# Side-chain choices in a minibinder for phosphoheptose isomerase

The target is phosphoheptose isomerase, a sugar-phosphate enzyme, from the Terrabacteria group. The site combines a helical surface of acidic and small hydrophobic residues with a short strand and neighbouring loops rich in polar groups.

Target sequence: MPDADPERQSEEAQLDEHIALAAALKPLIPDVARVGDRISRALEEGGRVYTFGNGGSAADAQHLAAELIGRFRRERRSLPAVALSADPSVVTAIANDYGYEDVFARQIEAFATHADVVVGWSTSGNSENVVRGLRAAREAGATTVLFAGGDGGPARAHADLVLVVPSTKTARIQEMHLLLLHLISERIDAWAASTARASMDRELPVEGSAQRGE

Starting binder, 73 residues: SVEELKERIEFLRYQIKQVKAAQAEVEAEIANAEDTTSEEYKNLLRIDKAFTAIIIILLELIIELKKELEAAQ

In silico complex, binder last:
């Protein structure tokens, strides 16, 4: 029975850790701003976002790509982003022919340039395919960003910017990664919307239905 | 490398300092509480305990890194 398992943490204790951990993230807010602004700058200059992770962190990567291509809250243009775990043909071909540890690095080698931002997600920072992906991105001259936990692991050595949650529990780390993802997405939305508004202000004002997608 | 291990230890010390700062805000609320029988007060005590658990986890990481550092020297 789950309640009788002495190695199992209660739901209430898990929630308490989530609350405490969220409160402990405040020192990361300047880094959230730096990541958001670096992505916005790269996008303004014609670059793209490439992003990757494993398991639940693959979902985080896809979520970031969706927020950029779609939008978080504000109407604005689509922004180019690609989650490298999302194409099963590419992933299985690389895993079968080269090894799973190269699944992201090989895609980065094909696509990334110095204009781009590459975002890796690894709760331990130990995932070899994430380490290799970030290393390949730095070799291509791209800006590298790591979302991690613990001490950031070996992946941290290949990141220009890091967001490291102070926990070793994957579930808690990924909850915080989602929070940080949304904060960054909101900041990028604000940047993209302000740029669109500046463009409309330079044109003659037209208060018509075409602009009412707000 | 020895330098990498030292850097990781210093980073964890920084993280512990930041977690302790957040915990201190909760501890101040506990110290200033008007009703120590309320659900709000009981929640503060649980959150304070959760902060301590987080700090212990980070200290355990430092202990493991120090063992690696000693083995590398």
């Amino acid at each position: 029975m789950p309640d009788a398992d002495p190695e199992r943490q209660s739901e209430e204790a898990q929630l308490d850790e989530h609350i405490a951990l969220a409160a402990a993230l405040k020192p990361l807010i300047p880094d959230v701003a730096r990541v958001g602004d670096r992505i916005s700058r790269a996008l303004e200059e014609g670059g793209r976002v490439y992003t990757f992770g494993n398991g639940g962190s693959a979902a985080d990567a896809q979520h970031l790509a969706a927020e950029l291509i779609g939008r978080f809250r504000r109407e604005r243009r689509s922004l180019p982003a690609v989650a490298l775990s999302a194409d099963p043909s590419v992933v299985t071909a690389i895993a079968n022919d080269y090894g799973y540890e190269d699944v992201f690095a090989r895609q980065i080698e094909a696509f990334a340039t110095h204009a781009d931002v590459v975002v890796g997600w690894s709760t331990s920072g130990n995932s070899e395919n994430v380490v290799r992906g970030l290393r390949a991105a730095r070799e291509a001259g791209a800006t590298t960003v790591l979302f991690a936990g613990g001490d950031g692991g070996p992946a941290r050595a290949h990141a220009d910017l890091v967001l490291v949650v102070p926990s070793t529990k994957t579930a808690r780390i990924q909850e915080m990664h989602l929070l940080l993802l949304h904060l960054i997405s909101e900041r990028i939305d604000a940047w993209a919307a302000s740029t669109a508004r500046a463009s409309m202000d330079r044109e003659l004002p037209v208060e018509g239905s075409a602009q009412r997608g707000e | 490398s020895v330098e990498e291990l030292k850097e990781r230890i210093e980073f964890l010390r920084y993280q512990i300092k930041q977690v302790k700062a957040a915990q201190a805000e909760v501890e101040a609320e506990i110290a200033n509480a008007e009703d120590t029988t309320s659900e709000e007060y009981k929640n503060l005590l649980r959150i304070d305990k959760a902060f301590t658990a987080i700090i212990i986890i980070l200290l355990e990481l430092i202990i493991e890194l120090k063992k690696e550092l000693e083995a590398a020297q």

The binder's first helix lies against target Asp151, Arg156, Val164 and Pro166. Its second covers the target helix from Asp16 to Leu21 and reaches the loop at Thr168.

Every structure and binding effect described here comes from computation, not measurement. Each step modifies the current lead, the best design so far, which at first is the starting binder.

## 1. Glu4→Trp and Ile54→Lys

Q: Binder Glu4 has no consistent target contact, while Ile54 rests on target Ala20 and Leu21. What do tryptophan and lysine do in their places?

A: Predicted binding is far weaker, and both substitutions are dropped. The variant cannot be placed reliably on the target. A charge on a hydrophobic patch is a plausible cause, though the tryptophan may contribute.

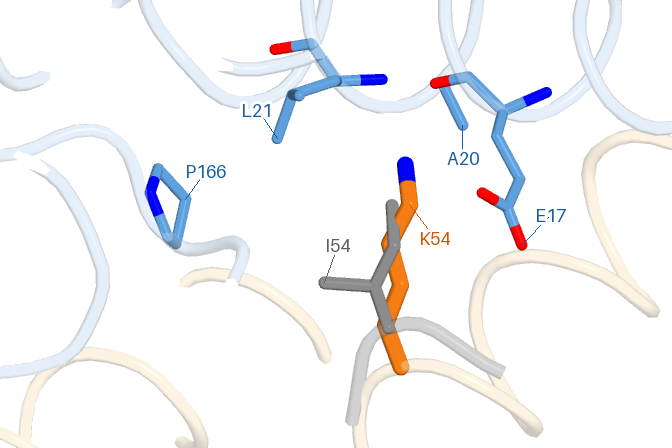
Ile54→Lys overlaid on the earlier pose near target Ala20 and Leu21, with the old side chain gray, the new one orange and target residues blue. Throughout, dashed lines are the polar contacts of just the one model drawn; the discussion ignores those that don't recur across predictions.

## 2. Arg8→Leu

Q: Binder Arg8 forms a salt bridge with target Asp151. How does leucine compare?

A: It is expected to reduce affinity, so arginine stays. The modelled arrangement is uncertain, but leucine cannot pair with a carboxylate, which may explain the loss.

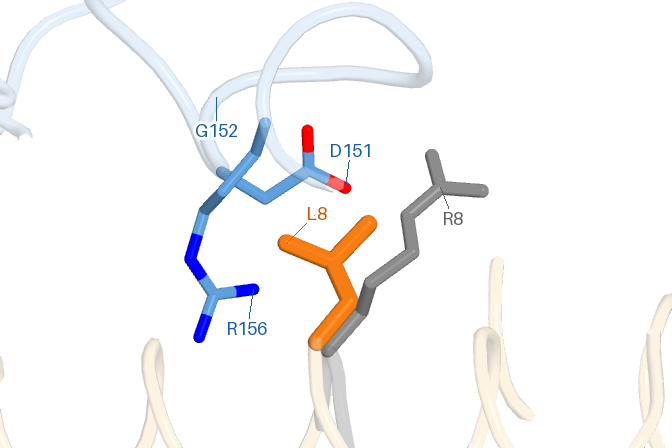
Arg8→Leu overlaid on the earlier pose near target Asp151 and Arg156.

## 3. Gln18→Gly and Phe51→Gln

Q: Binder Gln18 touches target Pro27, and binder Phe51 covers target Ala20. What follows when they become glycine and glutamine?

A: Predicted binding is weaker, and the starting design remains the current lead. No dependable complex emerges to explain why. Glycine may destabilize the first helix, and glutamine offers less hydrophobic surface than phenylalanine.

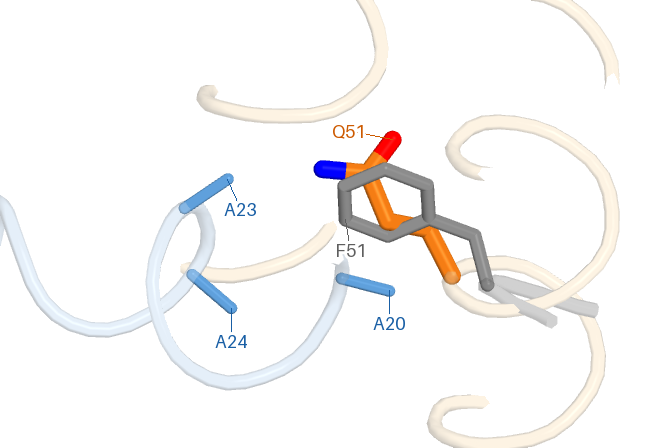
Phe51→Gln beside target Ala20, Ala23 and Ala24.

## 4. Ile57→Gln

Q: Binder Ile57, on the second helix, sits against target Thr168. What does glutamine do here?

A: It is expected to enhance affinity greatly, and this variant becomes the current lead. Gln57 hydrogen-bonds to target Glu17, Ser167 and Thr168, including the Thr168 backbone, and lies against Thr168 and Lys169. An amide probably suits these polar surroundings better than a branched hydrocarbon.

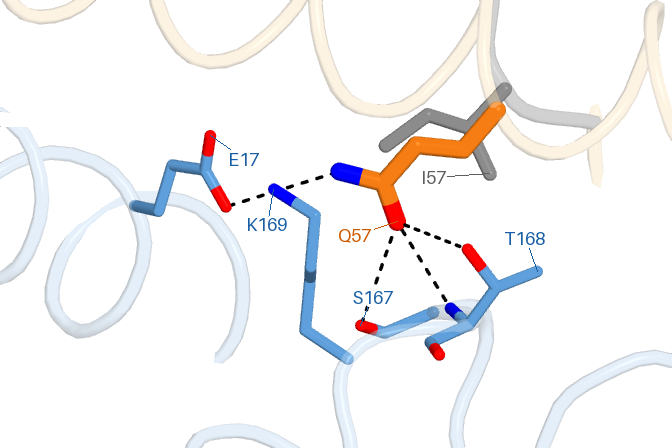
Ile57→Gln among target Glu17, Ser167, Thr168 and Lys169.

## 5. Ile47→Leu and Ala50→Met

Q: Binder Ile47 meets target Asp16 and Ile19, and binder Ala50 meets target Asp16 and Glu17. How do leucine and methionine fare?

A: The pair gives weaker predicted binding and is set aside. Leu47 touches target Ile19 and Ala20, while Met50 keeps alanine's partners. A long nonpolar side chain may fit poorly beside two acids, but either substitution could be responsible.

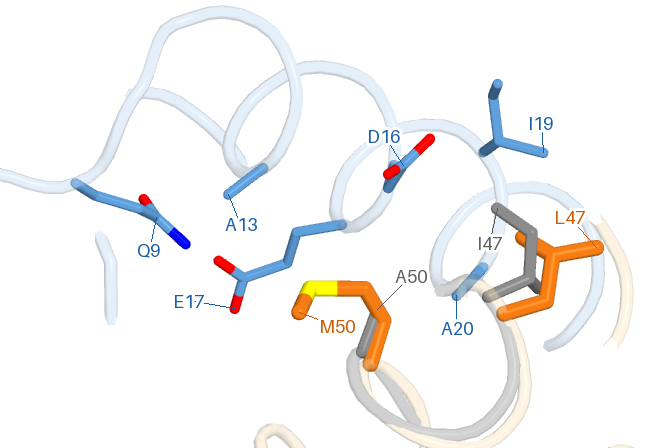
Ile47→Leu and Ala50→Met near target Asp16, Glu17, Ile19 and Ala20.

## 6. Arg8→Leu alongside Gln57

Q: In the current lead, Arg8 touches target Gly153 and pairs with target Asp151. What does leucine do in this background?

A: Predicted binding is again weaker, and Arg8 is retained. Leu8 still reaches target Asp151, but the salt bridge and the Gly153 contact are gone. The same result in two backgrounds suggests that arginine's charge and reach matter.

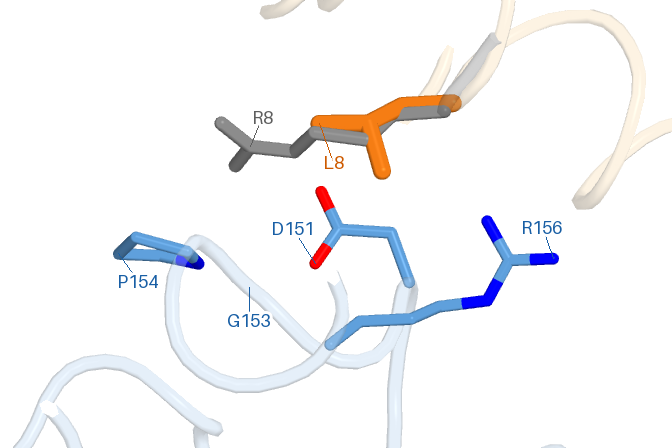
Arg8→Leu beside target Asp151, Gly153, Pro154 and Arg156.

## 7. Ile54→Asp

Q: Binder Ile54 lies over target Ala20 and Leu21. What happens with aspartate there?

A: Affinity is expected to fall sharply, so isoleucine stays. Asp54 only grazes target Leu21, Pro166 and Ser167, and binder Gln57 loses its hydrogen bonds to target Glu17 and Ser167. Burying a charge probably costs hydrophobic packing and disturbs the polar contacts nearby.

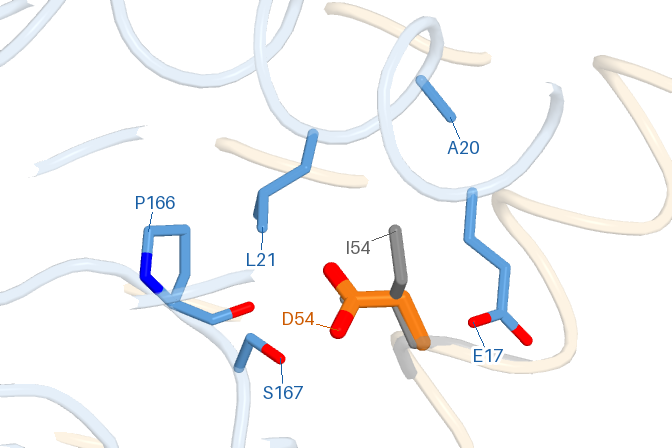
Ile54→Asp near target Ala20, Leu21, Pro166 and Ser167.

## 8. Ile47→Ser and Phe51→Tyr

Q: Binder Ile47 contacts target Asp16 and Ile19, and binder Phe51 contacts target Ala20. How do serine and tyrosine compare?

A: Together they are expected to reduce affinity, and neither is kept. Tyr51 still covers target Ala20, but Ser47 makes no lasting contact, and binder Ala22 leaves target Ala24. Lost packing at position 47 seems the likelier cause, although it is not tested alone.

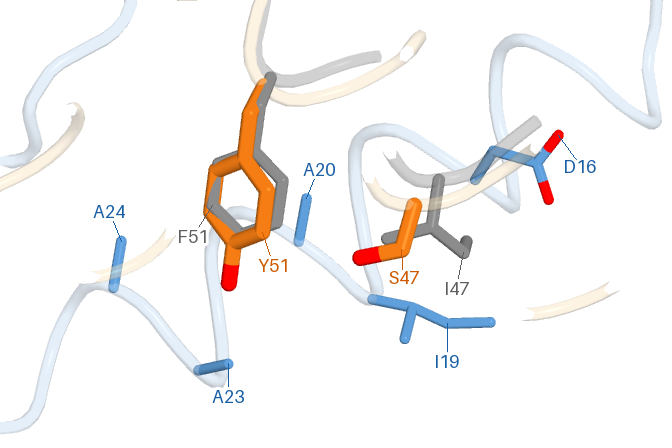
Ile47→Ser and Phe51→Tyr along target Asp16, Ile19, Ala20 and Ala24.

## 9. Gln15→Met and Ile54→Val

Q: Binder Gln15 hydrogen-bonds to the target's Val164 backbone and touches its Pro166, while binder Ile54 spans target Ala20 and Leu21. What do methionine and valine change?

A: Predicted binding is weaker, leaving the current lead in place. Met15 rests on target Val164 and Pro166 without the hydrogen bond, and the shorter Val54 reaches only target Leu21. Either loss could account for the result.

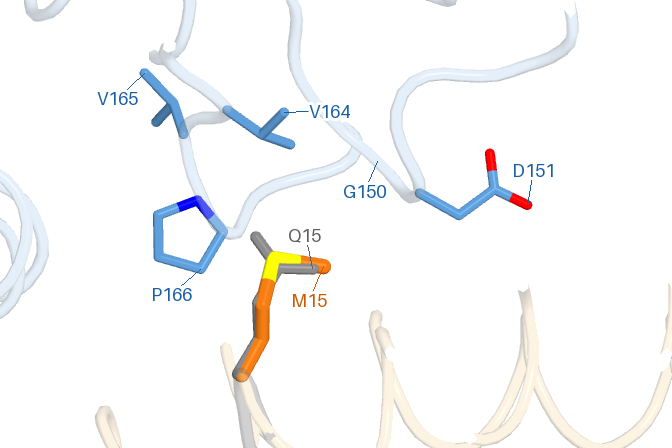
Gln15→Met beside target Val164, Val165 and Pro166.

## 10. Phe11→Glu

Q: The ring of binder Phe11 lies against target Asp151, Arg156 and Val164. How does glutamate fare?

A: It is expected to reduce affinity and is not adopted. Glu11 forms a salt bridge with target Arg156 but loses the other partners, and binder Gln15 loses its bond to the target backbone. The charge pair apparently cannot replace the ring's broad packing.

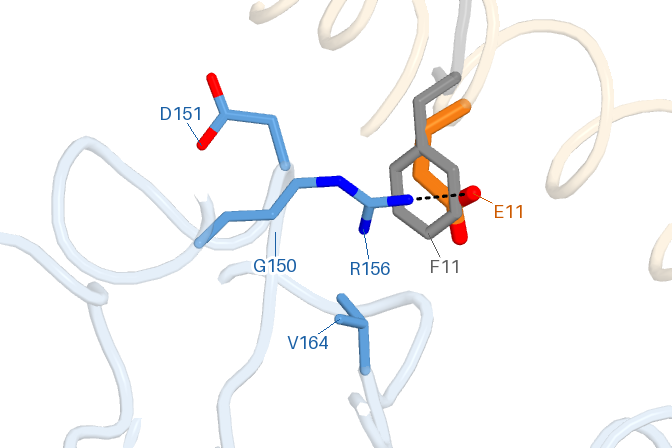
Phe11→Glu among target Asp151, Arg156 and Val164.

## 11. Gln57→Asn

Q: Binder Gln57 hydrogen-bonds to target Glu17, Ser167 and Thr168. What happens when its side chain is one carbon shorter?

A: Predicted binding is about the same, and Gln57 stays. Asn57 merely brushes target Thr168 and Lys169, so the contacts do not explain the tie. The gain in step 4 may owe more to replacing isoleucine with a polar residue than to particular hydrogen bonds.

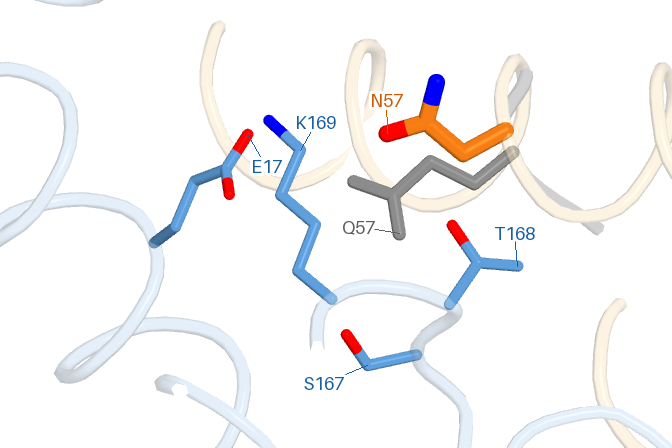
Gln57→Asn near target Glu17, Ser167, Thr168 and Lys169.

## 12. Glu7→Tyr and Phe11→Tyr

Q: Binder Glu7 just reaches target Arg156, while binder Phe11 covers target Asp151, Arg156 and Val164. What does tyrosine at both positions do?

A: Expected affinity is essentially unchanged, and the pair is not carried forward. Both tyrosines lean on target Arg156, and Tyr11 keeps target Val164 while losing Asp151. Retaining a ring at position 11 probably preserves the useful packing.

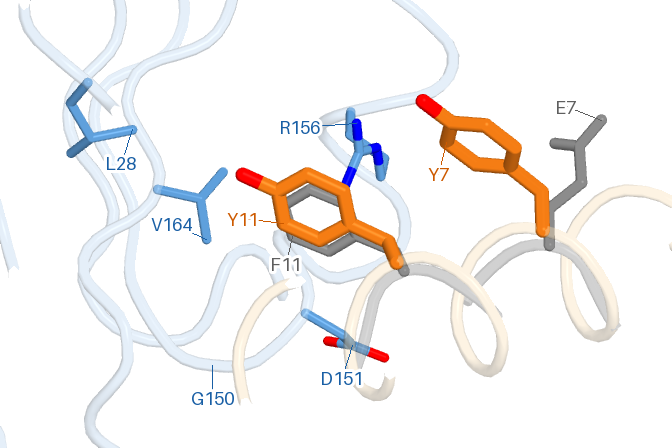
Glu7→Tyr and Phe11→Tyr around target Asp151, Arg156 and Val164.

## 13. Glu7→Asp and Gln18→Asn

Q: Binder Glu7 lightly contacts target Arg156, and binder Gln18 rests on target Pro27. What follows from shortening each by one carbon?

A: Predicted binding is stronger, and both substitutions join Gln57 in the current lead. Asp7 forms a salt bridge with target Arg156, while Asn18 stays on target Pro27. The shorter acid may place its charge better, but the gain can only be assigned to the pair.

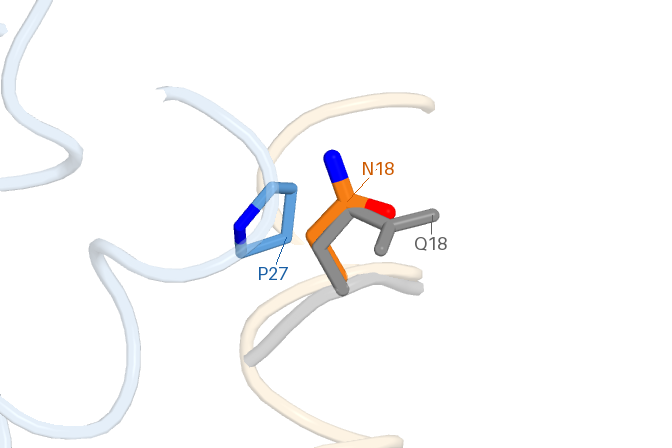
Gln18→Asn beside target Pro27.

## 14. Gln15→Phe

Q: Binder Gln15 bonds to the backbone of target Val164 and lies against target Pro166. How does phenylalanine compare?

A: It is expected to reduce affinity greatly, so glutamine remains. Phe15 touches both target residues but cannot make the hydrogen bond, and binder Gln57 loses its bond to target Glu17. The ring likely covers a backbone group while leaving it without a polar partner.

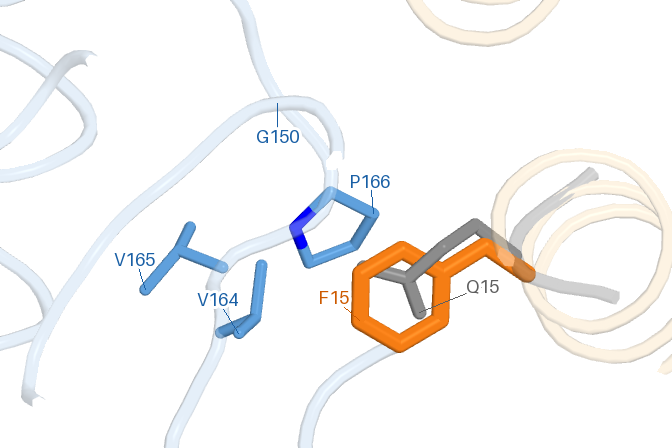
Gln15→Phe against target Val164, Val165 and Pro166.

## 15. Ile47→Tyr and Leu61→His

Q: Binder Ile47 touches target Asp16 and Ile19, and binder Leu61 touches target Gly150, Asp151 and Thr168. What do tyrosine and histidine bring?

A: Predicted binding hardly changes, and the current lead stands. Tyr47 keeps isoleucine's partners. His61 hydrogen-bonds to target Asp151, and binder Gln15 gains a bond to the target's Gly150 backbone, but binder Gln57 loses its bonds to target Ser167 and Thr168. These changes may offset one another, or each may matter little.

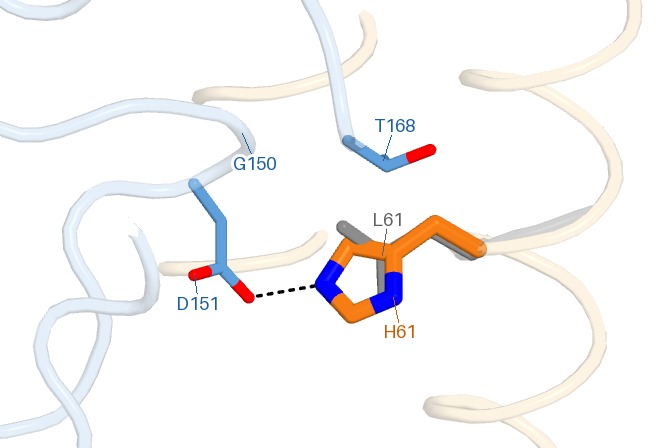
Leu61→His near target Gly150, Asp151 and Thr168.

## 16. Phe11→Gly and Ala50→Val

Q: Binder Phe11 sits on target Asp151, Arg156 and Val164, and binder Ala50 on target Asp16 and Glu17. What happens with glycine and valine?

A: Predicted binding is much weaker, and both are discarded. Gly11 scarcely reaches target Arg156. Val50 adds a contact with target Ala20 as binder Ile54 loses its own, and binder Gln57 loses bonds to target Glu17 and Ser167. The missing ring and crowding by valine may both contribute.

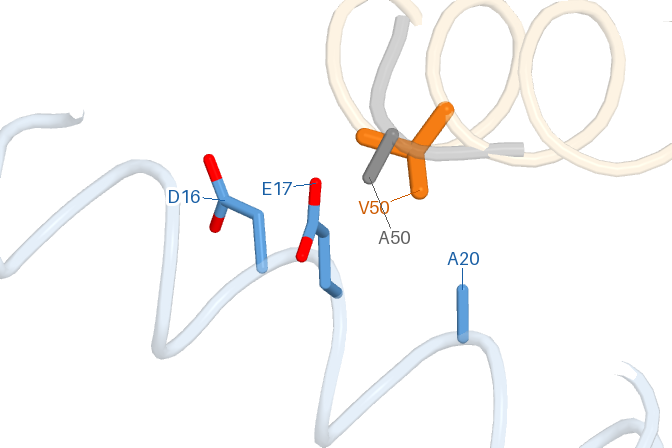
Ala50→Val beside target Asp16, Glu17 and Ala20.

## 17. Leu61→Val

Q: Binder Leu61 meets the target loops at Gly150, Asp151 and Thr168. How does the smaller valine fare?

A: Affinity is expected to stay about level, and leucine is retained. Val61 only skims target Asp151 and Thr168, and binder Gln57 loses its bond to target Ser167. Close packing at position 61 appears to add little.

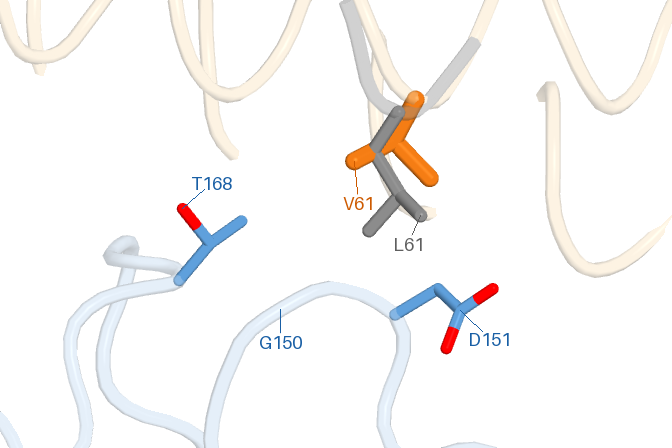
Leu61→Val near target Gly150, Asp151 and Thr168.

## 18. Asp7→Glu and Gln15→Glu

Q: Binder Asp7 pairs with target Arg156, and binder Gln15 bonds to the target's Val164 backbone. What does glutamate at both positions do?

A: The pair is expected to reduce affinity sharply and is dropped. The binder shifts, leaving Glu7 without a steady partner. Glu15 forms a salt bridge with target Lys169 but sits against the like charge of target Glu17. Since earlier leads carry Glu7, the likelier cause is Glu15, whose carboxylate cannot donate a hydrogen bond.

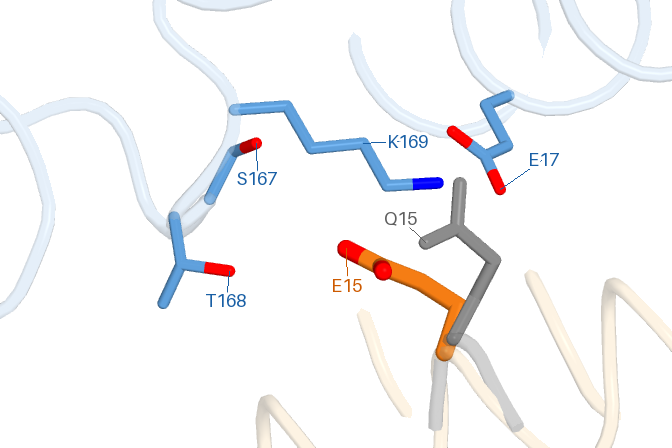
Gln15→Glu near target Glu17 and Lys169, with the old binder overlaid on the new pose.

## What the predictions favor

The best design overall comes from step 13 and carries Glu7→Asp, Gln18→Asn and Ile57→Gln. Its predicted binding is far stronger than that of the starting binder, and its interface is modelled with confidence.

Final sequence: SVEELKDRIEFLRYQIKNVKAAQAEVEAEIANAEDTTSEEYKNLLRIDKAFTAIIIQLLELIIELKKELEAAQ

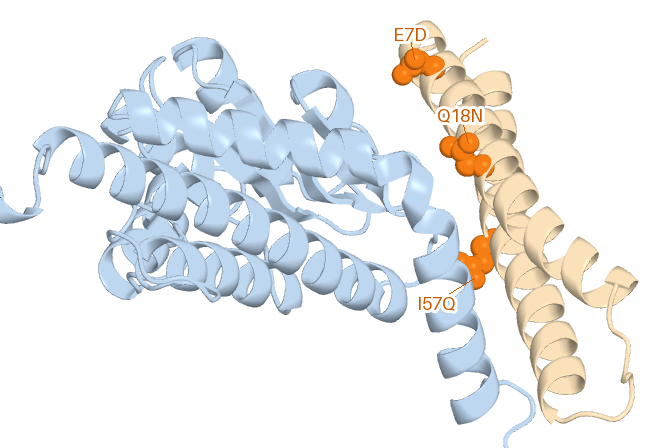
The whole final complex, with the target pale blue, the binder pale orange and side chains that differ from the start as orange spheres.

On the binder's first helix, the predictions favor arginine at position 8 for target Asp151, an aromatic ring at 11 over target Arg156 and Val164, and a neutral amide at 15 for the target's Val164 backbone. Binder Asp7 and Asn18 are favored as a pair.

On the second helix, they favor isoleucine at 54 against target Ala20 and Leu21, and a polar amide, glutamine or asparagine, at 57 beside the target's Thr168 loop. Paired substitutions suggest, less firmly, a bulky residue at 47, a small one at 50 and a ring at 51. Position 61 is comparatively tolerant.

The changes to avoid, according to these predictions, are placing a charge at binder position 54, removing the charge at 8 or the ring at 11, and exchanging the amide at 15 for a hydrophobic or acidic side chain, even where a new salt bridge forms in return.